User: The target is a cytochrome b5 heme-binding domain-containing protein from Bacillota: MRLNMAQTFTKEELKQYDGQDGRKAYVAIDGTVYDLTDVPAWQGGKHHGQMAGNDLSEVIKKAPHQKSVLAKLPVVGTLTD
The starting binder is an antibody Fv: VH: QVQLQESGPGLVKPSETLSLTCTVSGFSVGSKALHWVRQAPGKGLEWLGVIISSGNTAYNTPFTSRLTISVDTSKNQFSLKLSSVTAADTAVYYCARLSTSGTVHWGQGTLVTVSS VL: EIVLTQSPDFQSVTPKEKVTITCRASQSVNSKLHWYQQKPDQSPKLLIKHASTLESGIPSRFSGSGSGTDFTLTINSLEAEDAATYYCQQHRYVPFTFGQGTKLEIK

A model of the two together, with the target as the first chain:
Amino acid sequence: MRLNMAQTFTKEELKQYDGQDGRKAYVAIDGTVYDLTDVPAWQGGKHHGQMAGNDLSEVIKKAPHQKSVLAKLPVVGTLTD
Amino acid sequence: QVQLQESGPGLVKPSETLSLTCTVSGFSVGSKALHWVRQAPGKGLEWLGVIISSGNTAYNTPFTSRLTISVDTSKNQFSLKLSSVTAADTAVYYCARLSTSGTVHWGQGTLVTVSS
Amino acid sequence: EIVLTQSPDFQSVTPKEKVTITCRASQSVNSKLHWYQQKPDQSPKLLIKHASTLESGIPSRFSGSGSGTDFTLTINSLEAEDAATYYCQQHRYVPFTFGQGTKLEIK
């Protein structure tokens, strides 16, 4: 996957995008950071025990239909810590 | 104690593939973003690419068709392959951790000369 | 690609003088900018991280300032061992990029 001109995030920075208190909701999947703020199922930053602000790469392997949906969301950057 | 050390041939013939390995100690290669940077003699630093913890890569634009960065977690190593080299690829090659959080470690560098 | 342009390319400096090196980014990098020192046949050495934070073990005569597009490295009282080439590096966007370098020599 090509990541040119991607904004960088650390895992610590990513945690600030948890979808709570009006904050943006981001997740990292396979090093790519996606914006899921406007996804209704993720309102409040939580969905079926998963939390925004986290690297969900390992967890999402067990939910391939969720992975395909999340992979279509706007890309906001890359995880490079 | 964190250490990164480059290894590989110091001489590569034009049109062949430059291949280098970085051996990492002090942390797992699969846990951090890891970079390659080079410096042609008398010139500045040039960022080549990164491999991130998931195995995804990003390459600097001039190298996108020739560069491959990969990881071997069993040996705690990551590698660089640069195909179709010319004299312009003669440089000191560094492996590095260049974390955006401010953790920075450089290897000692290894000179690769591209010459017939 | 974010282009970083340093100024000056070269400077010959008398010990104990103040030295200022600038780095200008082609677009904002916020404070995600590092400064490195490199001496001949050595790996780059981190001096300043995140535009203004002094790296542990670096003498306090080094300081950094700026954010966005305009950044400055300052050496308040130059020492002979500070003769080196200095690079800025942005880490806001991939690909990471370096300035072209500023070489300091001692008069």
């Amino acid at each position: 996957m090509r990541l040119n001109m991607a904004q960088t995030f650390t895992k610590e920075e990513l945690k600030q995008y948890d979808g709570q208190d009006g904050r943006k909701a981001y997740v990292a999947i396979d090093g790519t950071v996606y914006d899921l703020t406007d996804v209704p199922a993720w309102q409040g930053g939580k969905h079926h025990g998963q939390m925004a602000g986290n690297d969900l790469s390992e967890v999402i392997k067990k939910a391939p239909h969720q992975k395909s949906v999340l992979a279509k969301l706007p890309v906001v950057g890359t995880l490079t810590d | 104690q964190v250490q990164l050390q480059e290894s590989g041939p110091g001489l590569v013939k034009p049109s062949e593939t430059l291949s280098l390995t970085c051996t990492v100690s002090g942390f797992s290669v699969g846990s951090k973003a890891l970079h390659w940077v080079r410096q042609a003699p008398g010139k500045g630093l040039e960022w080549l690419g990164v491999i991130i913890s998931s195995g995804n890569t990003a390459y600097n634009t001039p190298f996108t068709s020739r560069l491959t960065i990969s990881v071997d977690t069993s040996k705690n190593q990551f590698s660089l392959k640069l195909s179709s080299v010319t004299a312009a690829d003669t440089a000191v090659y560094y492996c590095a951790r260049l974390s955006t959080s401010g953790t920075v470690h450089w290897g000692q560098g290894t000179l690769v000369t591209v010459s017939s | 690609e974010i282009v970083l342009t340093q100024s000056p390319d070269f400077q010959s400096v008398t010990p104990k003088e103040k030295v200022t090196i600038t780095c200008r980014a082609s677009q904002s990098v916020n404070s995600k900018l590092h400064w490195y020192q490199q001496k001949p046949d050595q790996s780059p050495k981190l001096l300043i991280k995140h535009a203004s934070t002094l790296e542990s073990g670096i003498p306090s005569r080094f300081s950094g300032s700026g954010s966005g597009t305009d950044f400055t490295l300052t050496i308040n009282s130059l020492e002979a061992e500070d003769a080196a080439t200095y690079y800025c590096q942005q880490h806001r966007y991939v690909p990471f990029t370096f300035g072209q370098g500023t070489k300091l020599e001692i008069k």
Where does it sit on the target?

Expert: The VL loops follow the target's N-terminal stretch, hydrogen bonding backbone to backbone with Met5, Ala6 and Thr8, while VL Lys32 forms a salt bridge with target Glu13. VH meets the target's Asp30–Gly31 loop and its C-terminal Thr80 and Asp81. Numbering is sequential along each chain. All structures and outcomes here come from computation, with none measured in an experiment.

User: What does VH S101D/VL F96M do?

Expert: It ranks lower than the starting design, which remains the running best. Originally, VH Ser101 in CDR-H3 grazes target Thr10, and VL Phe96 in CDR-L3 rests against target Thr8. The variant cannot be placed reliably, so its contacts are unknown. The added charge or the lost aromatic ring could be responsible.

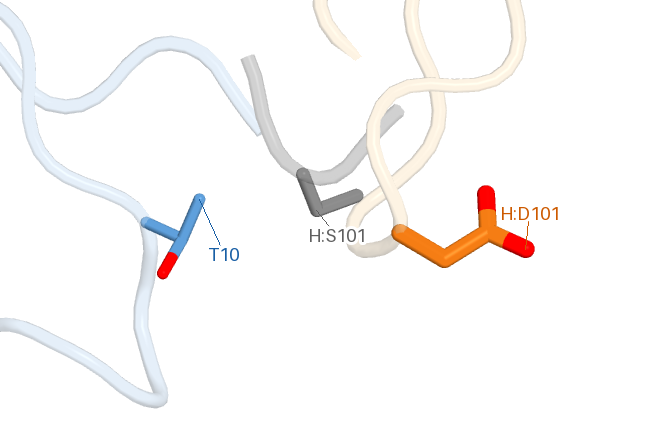
VH S101D near target Thr10, with the variant laid onto the earlier pose, the old side chain in gray, the new one in orange and target residues in blue. Only one of the repeated predictions is pictured each time, with dashes for its possible hydrogen bonds; some don't hold up in repeat predictions, and the text doesn't count them.

User: And VH S101A alone?

Expert: The ranking is essentially unchanged, so serine stays. Alanine keeps the faint contact with target Thr10 and also brushes Asp81, which suggests that the serine hydroxyl contributes little here.

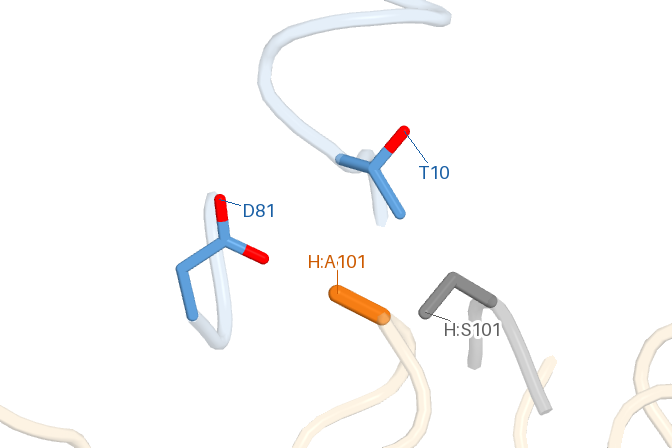
VH S101A beside target Thr10 and Asp81.

User: How does VH S54N/T100F fare?

Expert: It is predicted to impair binding and is dropped. In the running best, VH Ser54 in CDR-H2 lies against target Asp30, and VH Thr100 in CDR-H3 against target Thr8. Both replacements are larger and might crowd the interface, but without a dependable model of the complex that remains a guess.

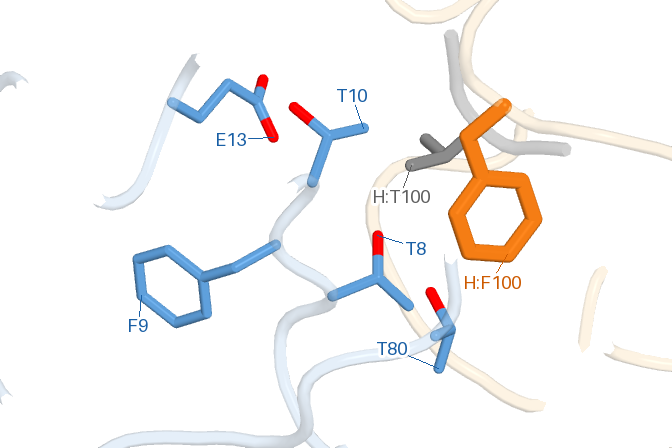
VH T100F with target Thr8, Phe9, Thr10, Glu13 and Thr80.

User: What about VH N56R/VL Q27M?

Expert: This variant ranks level with the running best and is not kept. VH Asn56 in CDR-H2 only skims target Met1 and Thr32, whereas the longer arginine hydrogen bonds to Thr32. In CDR-L1, VL Met27 packs against target Met5, which glutamine hardly reaches. Both new contacts make chemical sense, yet together they bring no clear gain.

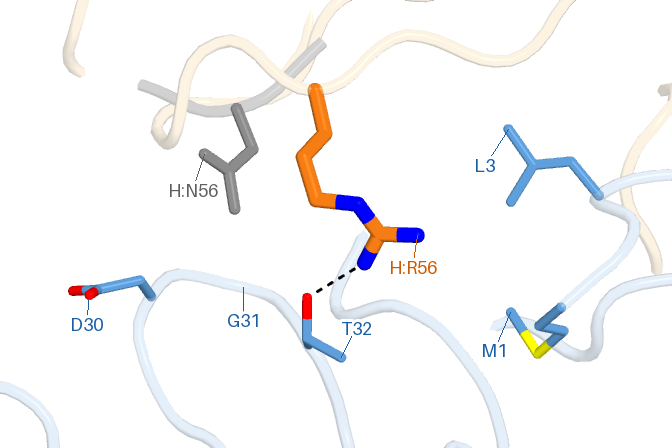
VH N56R with target Met1, Leu3 and Asp30 through Thr32.

User: And VH A33S/N56Y?

Expert: Predicted binding stays about the same, and neither substitution is carried forward. VH Ala33 in CDR-H1 packs against target Thr80 and pairs its backbone with that of Asp81. The more polar serine retains a backbone hydrogen bond to Asp81 but loses the packing. VH Tyr56, despite its large ring, makes only glancing contact with target Met1, Asp30 and Thr32.

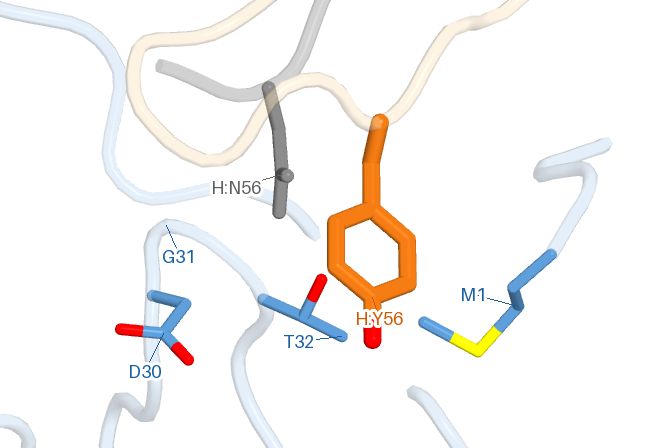
VH N56Y near target Met1, Asp30, Gly31 and Thr32.

User: What happens with VH S54I/N56Q?

Expert: It ranks higher and becomes the running best. VH Gln56, one methylene longer than asparagine, hydrogen bonds to target Thr32. VH Ile54 gives up serine's contact with target Asp30 and finds no lasting partner. Elsewhere, VH Ile52 gains packing against target Thr78, VH Ser53 hydrogen bonds to the Asp30 backbone, and VH Ser101 to target Asp81. Since arginine also reaches Thr32 without a gain, the benefit may lie in how CDR-H2 settles as a whole. Neither substitution can take the credit alone.

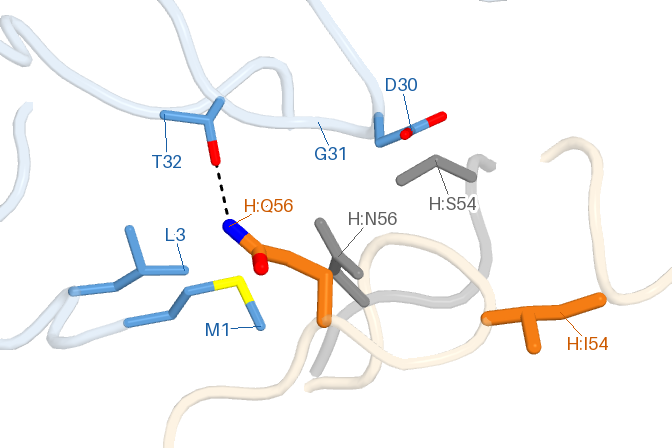
VH S54I/N56Q with target Met1, Leu3 and Asp30 through Thr32.

User: What does VH S101A do on this background?

Expert: It makes no appreciable difference to the ranking, and serine is retained. The hydrogen bond from VH Ser101 to target Asp81 disappears, leaving alanine in light contact with Thr10 and Asp81. That bond therefore seems dispensable, perhaps because water can satisfy the same groups.

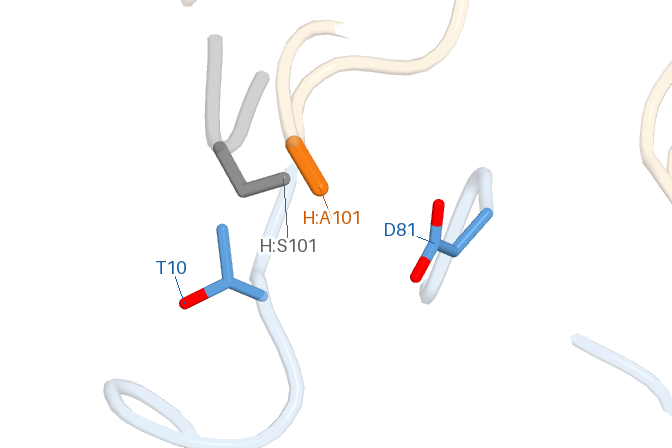
VH S101A with target Thr10 and Asp81.

User: How about VH S53A/T57I?

Expert: The complex is predicted to be about as stable as before, so the running best stands. VH Ala53 trades serine's hydrogen bond to the target Asp30 backbone for packing against that residue, which may compensate. VH position 57 stays peripheral, with threonine grazing target Leu3 and isoleucine grazing Met1.

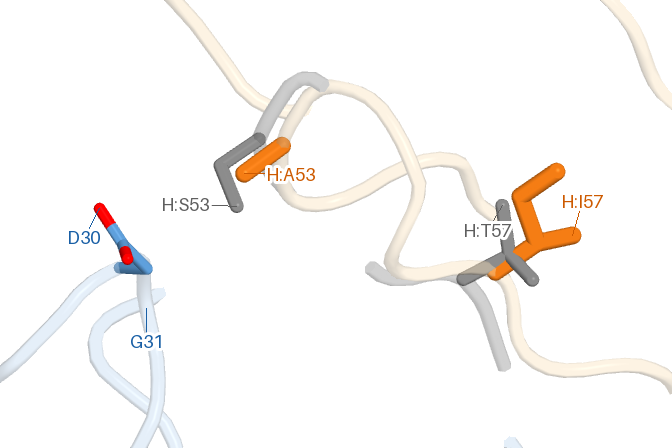
VH S53A/T57I near target Asp30 and Gly31.

User: And VL P95L?

Expert: It is predicted to stabilize the complex greatly and becomes the running best. In CDR-L3, VL Pro95 only brushes target Asn4 and Met5, while leucine packs against Asn4 and the binder shifts its pose. The neighboring VL Val94 now packs against target Ala6 and Thr78, and VH Ser53 hydrogen bonds to target Thr32. Packing is lost between VL Ile2 and target Met5, and between VL Phe96 and target Thr8. Proline's ring restricts the backbone, so replacing it plausibly lets the loop seat more favorably.

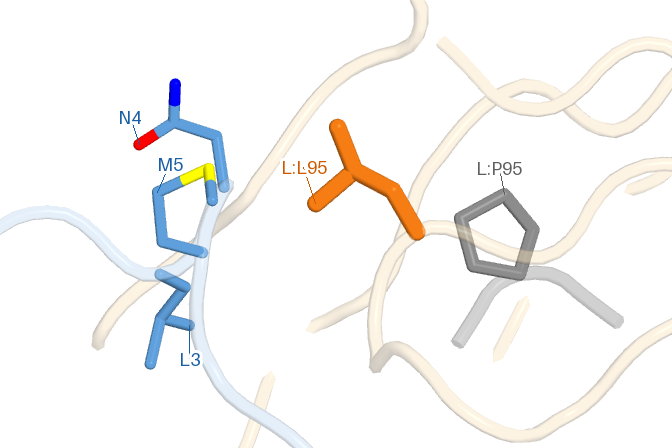
VL P95L beside target Leu3, Asn4 and Met5.

User: What comes of VH I54S/VL R92N?

Expert: This variant ranks far higher, and both substitutions are carried forward. VL Asn92 keeps arginine's backbone pairing with target Thr8 and adds a backbone hydrogen bond to that residue. VH position 54, now serine again, remains loosely near target Tyr34 and Val75 and also skims Thr32. VH Ser53 gains hydrogen bonds to the target's Ile29 backbone and Thr32, VH Gln56 moves from target Leu3 to Val75, and VH Thr100 loses its hold on target Thr80. Smaller side chains may let the loops fit more closely, though their effects cannot be separated.

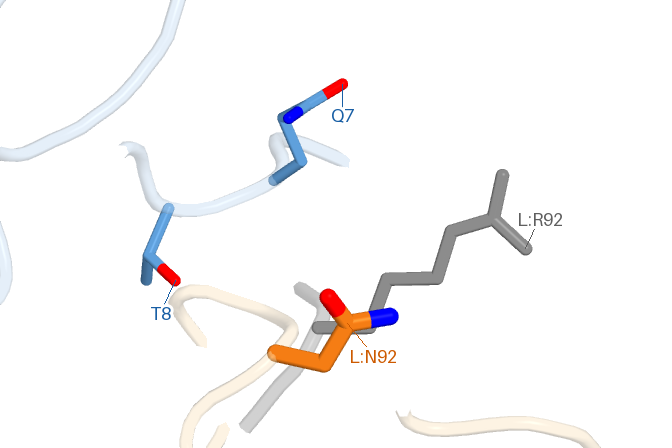
VL R92N with target Gln7 and Thr8.

User: What about the reversion VL L95P?

Expert: It is predicted to impair binding severely, so leucine stays. Locally little changes: leucine by now only grazes target Asn4, and proline grazes Asn4 and Met5. However, VL Val94 loses its packing against target Thr78, as does VH Ala58 against Asn4, although VL Phe96 regains target Thr8. This supports the idea that position 95 acts by positioning other residues.

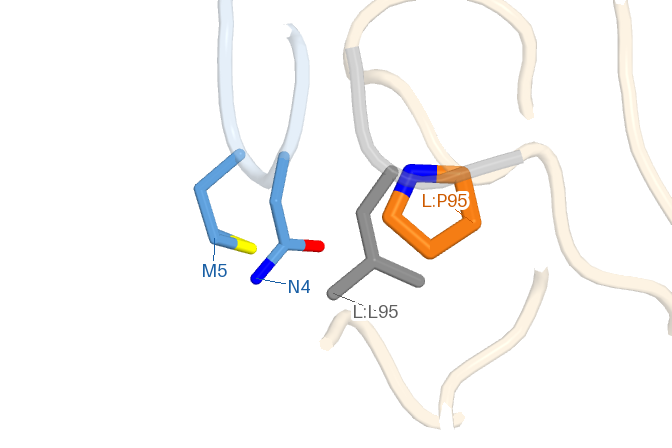
VL L95P near target Asn4 and Met5.

User: How does VH S101Q compare?

Expert: It ranks alongside the running best and is not adopted. Glutamine reaches far enough to lie against target Leu79 and Asp81, where serine merely brushes Asp81. The cost of ordering a flexible side chain may offset the extra contact.

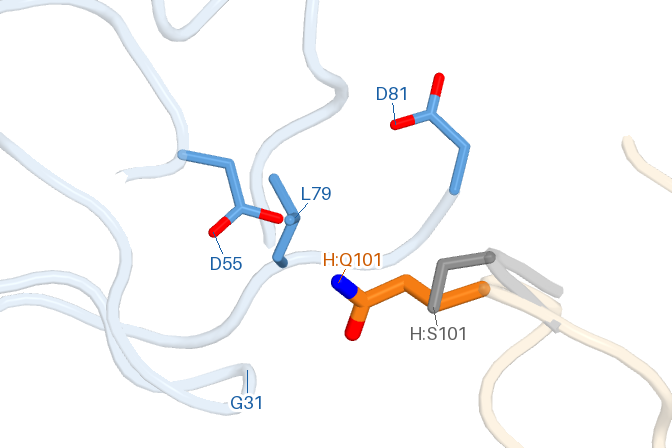
VH S101Q with target Gly31, Asp55, Leu79 and Asp81.

User: And VH Y59F/VL Y93L?

Expert: Predicted binding hardly moves, and the pair is left behind. VH Phe59 makes a backbone hydrogen bond to target Asn4, which tyrosine scarcely contacts. VL Leu93 settles against the hydrophobic target Met5, replacing tyrosine's light contacts along Met5 through Thr8, and VL Leu95 pairs its backbone with Asn4. The contacts do not explain why these additions bring no gain.

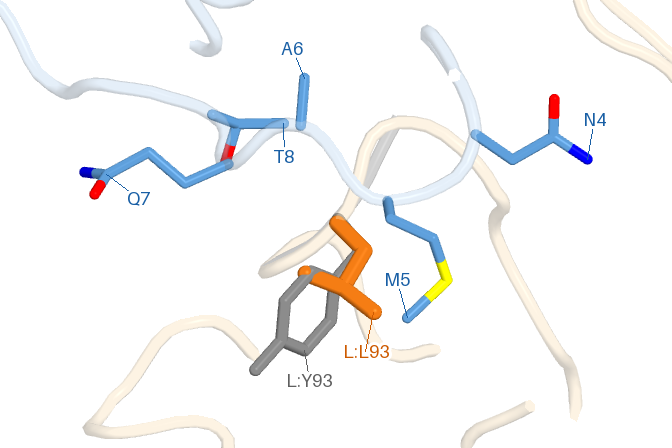
VL Y93L alongside target Asn4 through Thr8.

User: What does VH S53P/T100A do?

Expert: It ranks about the same, leaving the running best in place. Proline has neither a hydroxyl nor a backbone NH, and it exchanges the hydrogen bonds of VH Ser53 with target Ile29, Asp30 and Thr32 for packing against Gly31. VH Ala100 makes a backbone hydrogen bond to target Thr80 and packs against Asp81, both of which threonine only skims. Elsewhere, VH Lys32, Ala33 and Ser54 gain contacts, while VH Gln56, VH Ala58 and VL His91 lose some. The gains and losses seem to cancel.

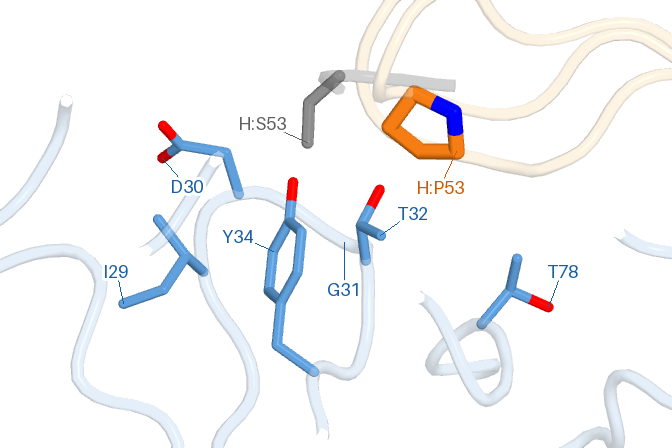
VH S53P with target Ile29 through Thr32, Tyr34 and Thr78.

User: What is the effect of VH A58I?

Expert: It is predicted to destabilize the complex greatly and is rejected. VH Ala58 in CDR-H2 fits against target Leu3 and Asn4, whereas isoleucine keeps only Leu3 and the pose shifts. VH Ile52 loses its packing against target Leu3 and Thr78, and VH Ser53 its bond to the Ile29 backbone. New packing of VH Thr100 against target Thr8 and VL Tyr93 against Met5 does not make up for this. The branched side chain is probably too bulky for so close an approach.

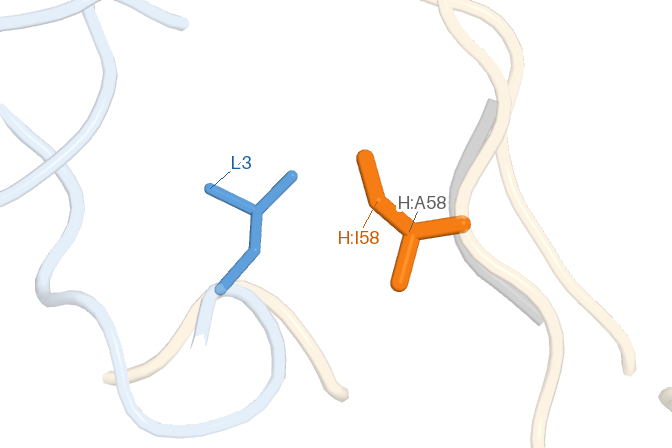
VH A58I beside target Leu3, with the old binder laid onto the new pose.

User: And VH I52T/S101F?

Expert: This variant ranks far lower and is discarded. VH Ile52 spans target Leu3, Thr32 and Thr78, while the smaller, more polar threonine just grazes Thr78. The pose shifts, and VH Ser53 loses its contacts with target Ile29 and Asp30. VH Phe101 gains packing against target Thr10 and a backbone hydrogen bond to Asp81, which serine only brushes. Lost hydrophobic packing at position 52 is a likely cause, but the phenylalanine could contribute too.

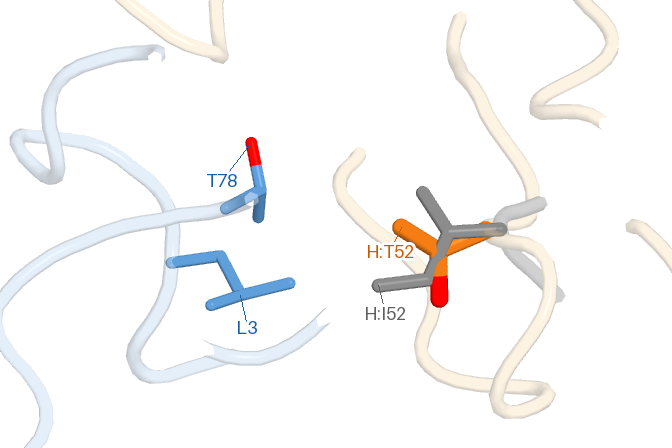
VH I52T near target Leu3 and Thr78, with the old binder laid onto the new pose.

User: Which design is best overall?

Expert: The design carrying VH N56Q and VL R92N/P95L, with VH position 54 back at its original serine. It ranks far higher than the start, and its interface is predicted with confidence. Its sequence is: VH: QVQLQESGPGLVKPSETLSLTCTVSGFSVGSKALHWVRQAPGKGLEWLGVIISSGQTAYNTPFTSRLTISVDTSKNQFSLKLSSVTAADTAVYYCARLSTSGTVHWGQGTLVTVSS VL: EIVLTQSPDFQSVTPKEKVTITCRASQSVNSKLHWYQQKPDQSPKLLIKHASTLESGIPSRFSGSGSGTDFTLTINSLEAEDAATYYCQQHNYVLFTFGQGTKLEIK

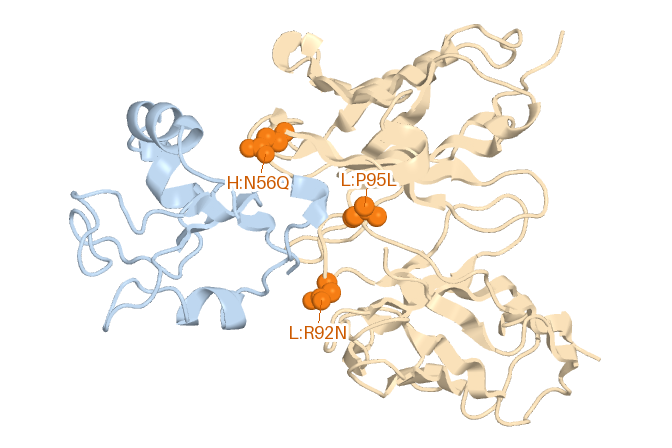
The whole final complex, with the target in pale blue, the binder in pale orange and the side chains that differ from the start as orange spheres.

User: What does this target want from a binder?

Expert: The predictions favor a CDR-L3 that lies closely along the target's N-terminal stretch. VL His91 and Asn92 hydrogen bond through their backbones to target Thr8, and His91 also holds Thr80. The hydrophobic VL Val94 pairs its backbone with target Ala6 and packs against Leu3, Ala6 and Thr78. Leucine in place of proline at VL 95 is the clearest single gain. Nearby, the positive VL Lys32 meets target Glu13.

In VH, they favor a snug CDR-H2: hydrophobic Ile52 against target Leu3, Thr32 and Thr78, small Ala58 against Leu3 and Asn4, and Gln56 reaching Val75. VH Ser53 hydrogen bonds around the target's Asp30 loop, although variants with alanine or proline there hold their rank.

They argue against proline at VL 95, bulk at VH 58 and, less certainly, a smaller polar residue at VH 52. The pairs VH S101D/VL F96M and VH S54N/T100F are also disfavored. Extra contacts at the edges, as from VL Met27 or VH Gln101, are predicted to add little compared with keeping CDR-L3 and CDR-H2 well seated.